The target is a nuclear transport factor 2 family protein from Kitasatospora. The site on it consists of a helical stretch near the N-terminus and a neighbouring loop from the middle of the chain, with acidic side chains around the edges.

The target sequence is: MPRTPQQIFESYIHAGPLSRDADALAEAFTEDGVFEAPFVPADAEFPRRLVGREQIRSAMAAHYARGGKAGRTPNFAKSSFVLHTTTDPDVFIAEIDTVFDGDGDEGDTTASLVQIFRIRDDRIARLRDYFAPDLVD

We start from this 87-residue minibinder: GELTEEEREQARNHLAFIVRIAKDRAGIEPEEAIDLLEEELEEAIEEVEEEGEEDENRRLTVTVGGVSFTMSKKDAKNLLKYIRELR

Here is the predicted structure of the unmutated complex.
Amino acid sequence: MPRTPQQIFESYIHAGPLSRDADALAEAFTEDGVFEAPFVPADAEFPRRLVGREQIRSAMAAHYARGGKAGRTPNFAKSSFVLHTTTDPDVFIAEIDTVFDGDGDEGDTTASLVQIFRIRDDRIARLRDYFAPDLVD
Amino acid sequence: GELTEEEREQARNHLAFIVRIAKDRAGIEPEEAIDLLEEELEEAIEEVEEEGEEDENRRLTVTVGGVSFTMSKKDAKNLLKYIRELR
Repeated sequence: MPRTPQQIFESYIHAGPLSRDADALAEAFTEDGVFEAPFVPADAEFPRRLVGREQIRSAMAAHYARGGKAGRTPNFAKSSFVLHTTTDPDVFIAEIDTVFDGDGDEGDTTASLVQIFRIRDDRIARLRDYFAPDLVD
Repeated sequence: GELTEEEREQARNHLAFIVRIAKDRAGIEPEEAIDLLEEELEEAIEEVEEEGEEDENRRLTVTVGGVSFTMSKKDAKNLLKYIRELR
């Protein structure tokens, strides 16, 4: 049976942000799958568009290897998401609030973002990840 | 050895993810889910190590409330250690 949008999204979260497993993340996409980050500037180190599993795997492996602010681990217990279905049964949208714990006297911070998923053959054919670019600086 | 802060954060997130899904899909309260997860982790890790597999990237699967979660042996060991620290 085909997976629901929530099952697909949770599997994506498990492979990517939670496990930081570039191989598993790439496998969540179709072979010709596309990842896009439309708000990322053209001169940014983080890629705006990746086509195919190997580009996705390689770029995300490099991203997960980065330290500093870009390498921060979210606090999943404080983070949340809401999924919206659309009139196209192959497309769903995730509204995401990602929380990062504060340090010492600093409070928690939240990065809000939107992801649009297009599904084919029970896998992600295209993910448009609308996040503010300073999340990956 | 002790978990690094980064390893502790990762383990905490695995726990939060699994507990949330166990409650949402199987109606299992967090305390029960943690008990089940601890037992499942111990058994899964021991089984893989009894096979003589030394690869810390070896994948194993644990089941909580009928929902299966696959992770590396390294992540599973860190998660188990984290749970034991809470207790």

Every structure here is a model, and every effect on binding is a computational prediction, not a measurement.

The binder's first helix makes most of the contacts. On the loop side, binder N13 hydrogen bonds to the backbone of target P74 and F76, binder A16 rests on target A77, and binder R12 forms a salt bridge with target D101. On the helical side, binder H14, F17 and I21 cover a patch made of target E10, I13, H14 and L18, while binder R25 pairs with target E10. From the binder's strands, R59 forms a salt bridge with target D21, and T70 makes a backbone hydrogen bond to target H14. Each step makes one mutation in the baseline, the best design so far, and is judged against it.

For the N13H variant, the interface with the target is predicted to bind far worse. The asparagine lies against target F76 while bonding to the loop's backbone, and with histidine there the binder has no reliable placement at all. Backbone groups have little freedom to adjust to a new partner, so the larger ring probably cannot reproduce the amide's geometry.

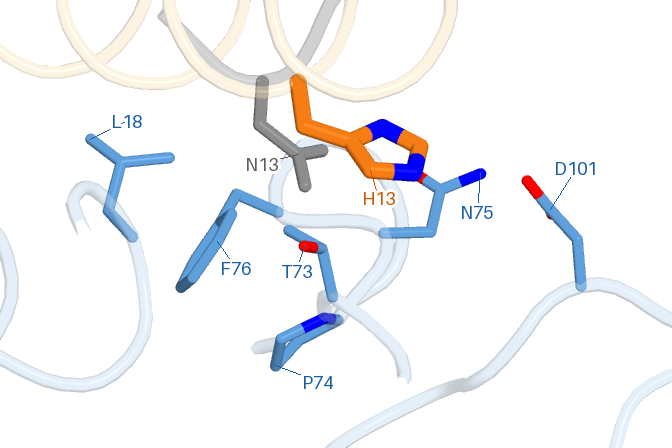
The N13H mutation, with the old side chain in gray, the new one in orange, and target residues including P74, N75 and F76 in blue. The close-ups each come from a single predicted structure, whose polar contacts are dashed; the text counts only contacts that most of the models share.

With F17M, the computed verdict is weakened binding relative to the baseline. Methionine, in the middle of the first helix, touches the same target residues as phenylalanine: E10, I13, H14 and L18. The contacts therefore don't explain the loss, although a flexible chain may cost more to hold in place.

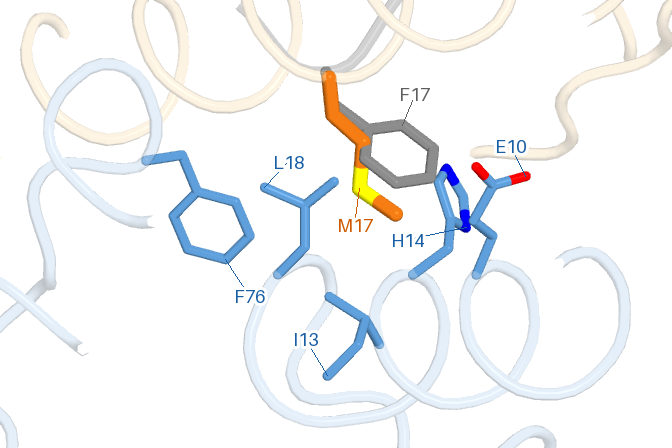
F17M beside target E10, I13, H14, L18 and F76.

R25T gives a binder that is likely, by prediction, to be far looser than the baseline. Toward the end of the first helix, the arginine lies along target Q7 and pairs with target E10. Threonine is short and neutral, presumably unable to do either job, and the modelled docking becomes uncertain.

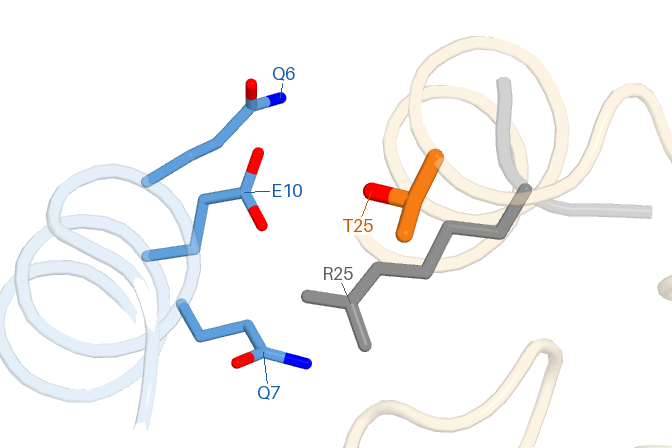
R25T with target Q6, Q7 and E10.

If we introduce F17V, we see roughly steady predicted binding, and the baseline stays as it is. Valine keeps target L18 and picks up target F76, but gives up target E10, I13 and H14. Elsewhere, binder D24 comes close to the like charge of target E10. Since valine does about as well as phenylalanine while methionine does worse, neither an aromatic ring nor broad coverage seems decisive here.

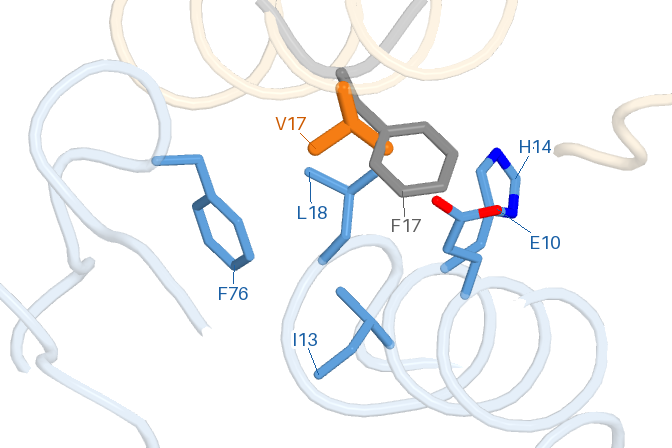
F17V among target E10, I13, H14, L18 and F76.

The R25K variant shows reduced binding to the target in the prediction. Lysine preserves the salt bridge with target E10 but loses the contact with target Q7. The penalty is milder than with threonine, which suggests that positive charge supplies much of this position's value and that arginine's longer reach and broad guanidinium group add something more.

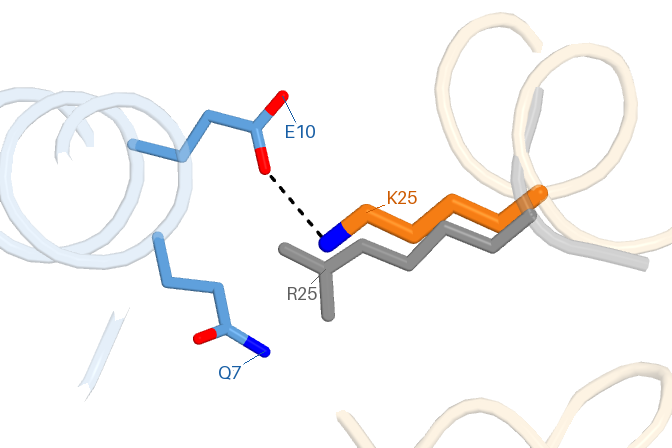
R25K next to target Q7 and E10.

For the H14Q variant, the modelled interface binds worse. Glutamine rests on target L18 just as the binder's histidine does, but the salt bridge between binder R12 and target D101 disappears. The cost may thus be indirect, with a small change in how the helix sits being felt at another side chain.

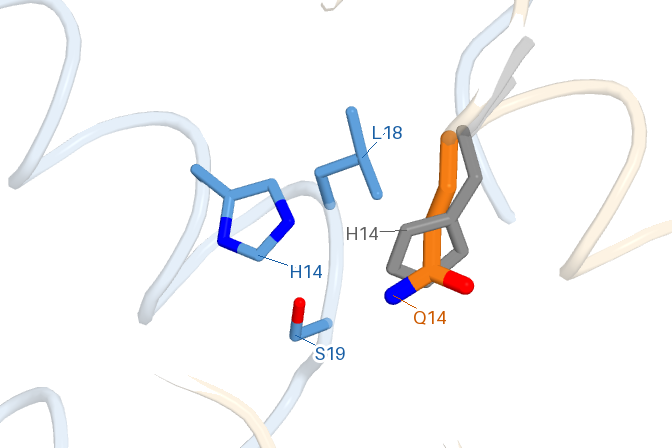
Binder mutation H14Q with target H14, L18 and S19.

With N13T, predicted binding is greatly weakened relative to the baseline. The asparagine's bonds to the backbone of target P74 and F76 give way to a complex that cannot be modelled with confidence. Threonine can hydrogen bond too, but its hydroxyl sits closer to the helix and probably falls short of the loop.

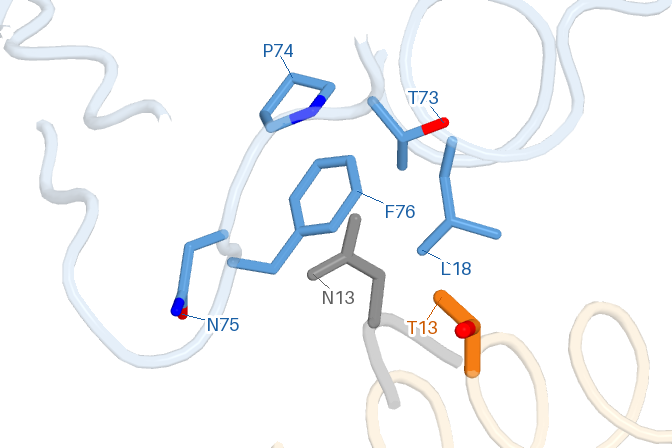
N13T facing target T73, P74, N75 and F76.

N13F is expected to give a far looser binder than the baseline. A phenyl ring might in principle stack on target F76, but it cannot replace the asparagine's hydrogen bonds, and again no convincing arrangement emerges. Taken with histidine and threonine, this points to a need for both the size and the bonding pattern of asparagine.

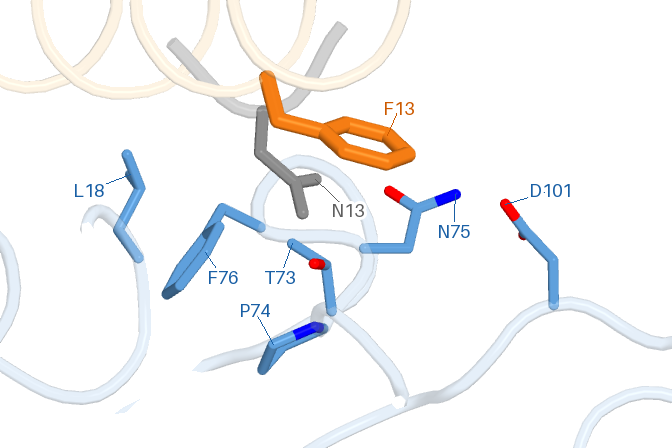
N13F with target residues including L18, P74, F76 and D101.

If we introduce E9R, we see tighter predicted binding, and this variant becomes the baseline. The position lies early in the first helix, and both glutamate and arginine only graze target T73. The changes appear elsewhere: binder E6 gains a hydrogen bond to target T73, and binder D24 moves near target E10, a pairing of like charges that is unlikely to help. The new bond may account for the gain, as may a better charge match with an acidic site. All later variants carry R9.

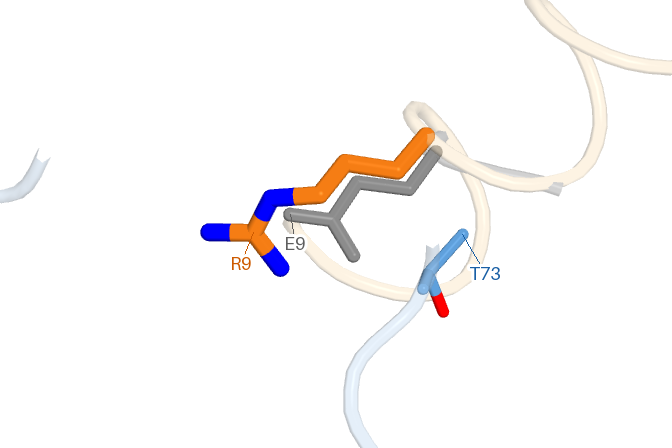
E9R beside target T73.

The I21K variant shows reduced computed binding to the target. Isoleucine lies against target E10, so one might expect lysine to pair with that carboxylate. Instead the binder docks differently, and the lysine forms a salt bridge with target D97. The nonpolar contact may help hold the original arrangement, and a new ion pair need not make up for leaving it.

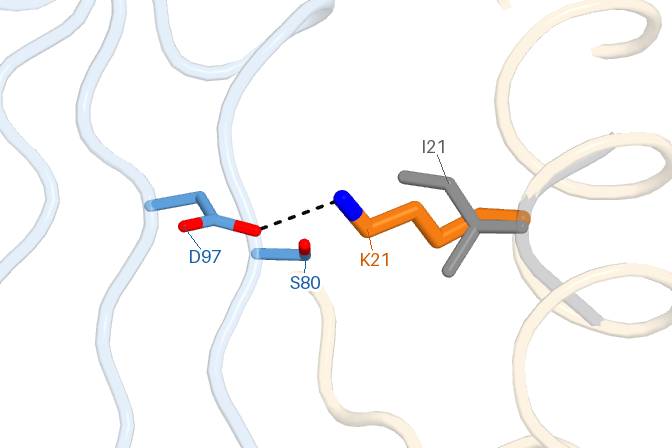
I21K with target S80 and D97, the old binder superimposed on the new pose.

For the F69R variant, the interface is predicted to bind worse. This position is on the binder's second strand, where phenylalanine only brushes target H14 and arginine makes fuller contact with it. That added contact doesn't explain the result. Possibly the phenylalanine supports the binder's own fold in a way a charged residue cannot.

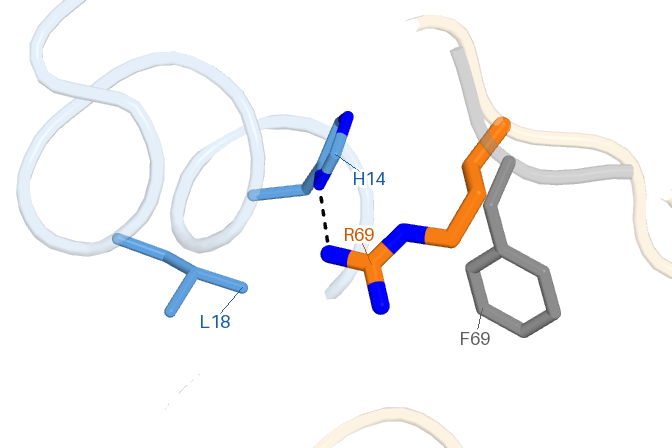
F69R near target H14 and L18.

With R20M, the computed call is weakened binding relative to the baseline. In the current baseline, this arginine reaches from the first helix to hydrogen bond with the backbone of target F76. Methionine has no donor to offer and makes only glancing contact with target E10, so the likely cost is a lost tie to the loop.

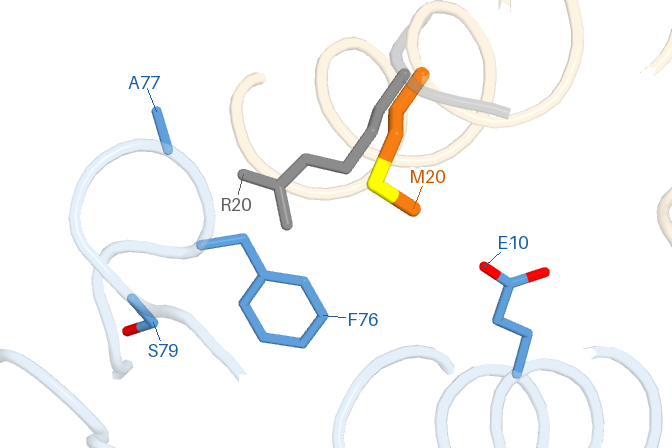
R20M with target E10, F76, A77 and S79.

R25E yields a binder predicted to be far looser than the baseline. The salt bridge with target E10 turns into a close approach of two negative charges, and binder T70 loses its backbone hydrogen bond to target H14. Repulsion at the end of the helix seems to disturb the seating of the strand as well.

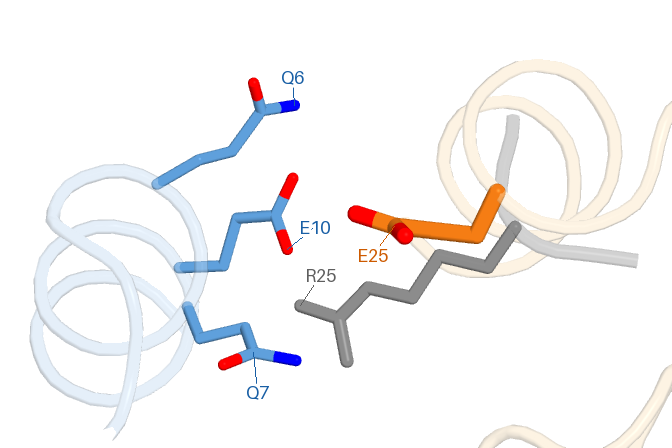
R25E alongside target Q6, Q7 and E10.

If we introduce R25W, we see much looser predicted binding. Tryptophan has no charge with which to replace the arginine's pairing with target E10, and the binder's position on the target becomes doubtful. Bulk is apparently no substitute on this polar patch.

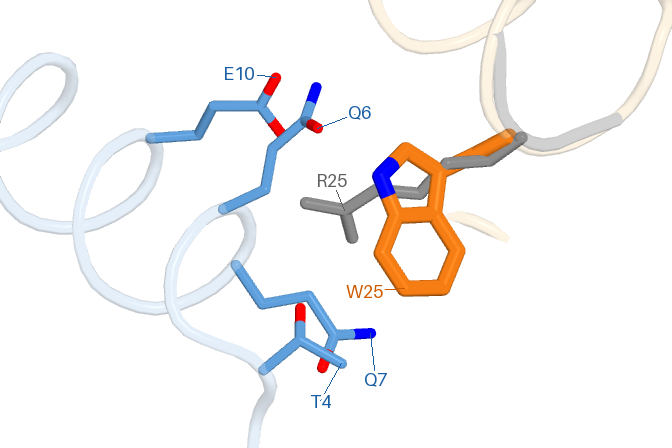
R25W overlaid on the earlier design's pose, with target T4, Q6, Q7 and E10.

The H14I variant shows essentially unchanged predicted binding, so it is not carried forward. The binder's histidine lies on target L18, whereas isoleucine meets target F76 and A77 in a different docking arrangement. We therefore cannot read this as isoleucine doing the histidine's job, because similar outcomes can come from different interfaces.

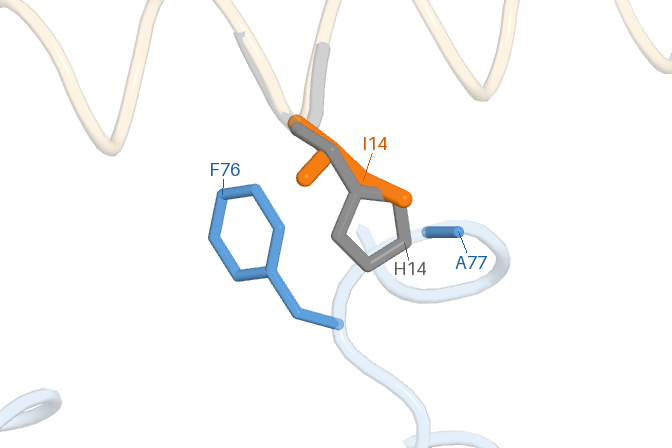
Binder mutation H14I with target F76 and A77, the old binder superimposed on the new pose.

For the R25Q variant, the modelled interface binds far worse. Glutamine still reaches target E10, but with a neutral hydrogen bond in place of the salt bridge, and the backbone bond from binder T70 to target H14 is lost again. Of the replacements at this position, only lysine avoids a severe penalty, which argues that the charge itself matters.

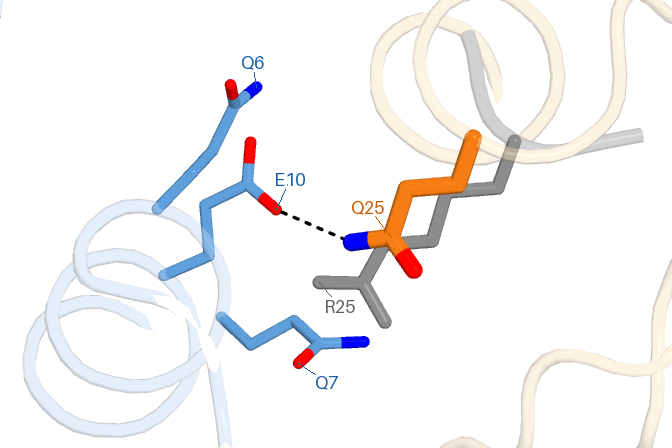
R25Q facing target Q6, Q7 and E10.

With A16V, predicted binding is greatly improved relative to the baseline, and the mutation is kept. Alanine touches only target A77, while valine spans target F76 and A77. Binder R20 also gains a hydrogen bond to the backbone of target A77. The two extra methyl groups probably fill spare room between helix and loop, which may in turn settle the arginine one turn away.

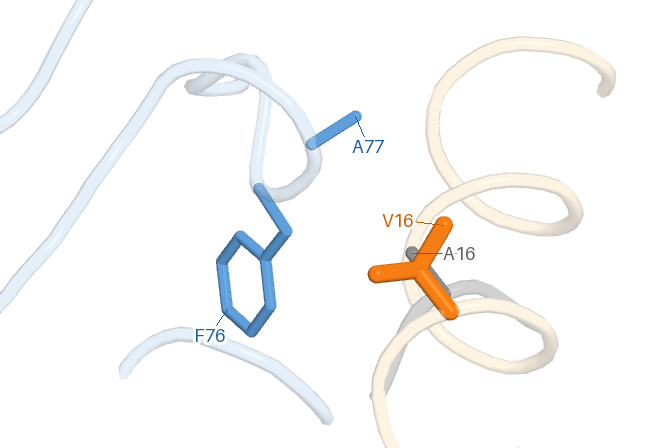
A16V against target F76 and A77.

The best design overall combines E9R and A16V. Its interface is modelled with confidence, and it is predicted to bind far better than the starting design.

Its sequence is: GELTEEERRQARNHLVFIVRIAKDRAGIEPEEAIDLLEEELEEAIEEVEEEGEEDENRRLTVTVGGVSFTMSKKDAKNLLKYIRELR

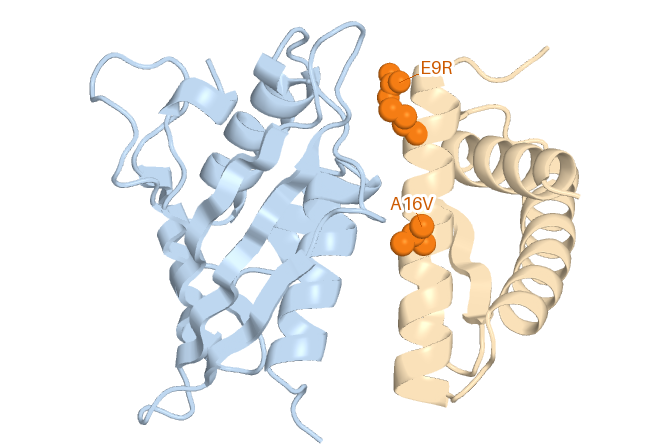
The whole final complex, with the target in pale blue, the binder in pale orange, and the side chains that differ from the start as orange spheres.

The predictions favor a binder whose first helix is secured to both parts of the site. At the target loop, that means asparagine at binder position 13 to bond with the backbone of P74 and F76, arginine at 20 for the backbone of F76 and A77, and a compact, branched valine at 16 between them. At the target helix, it means a positive charge at binder position 25 to pair with target E10, preferably from arginine. Arginine is also preferred to glutamate at binder position 9, and the best model retains the salt bridges from binder R12 and R59 to target D101 and D21.

Between these anchors, the predictions favor keeping binder H14 on target L18 and binder I21 against target E10, with either phenylalanine or valine at 17. They count against glutamine at binder position 14, methionine at 17 or 20, lysine at 21 and arginine at 69. Above all, they argue against replacing binder N13 or putting a neutral or acidic side chain at binder position 25.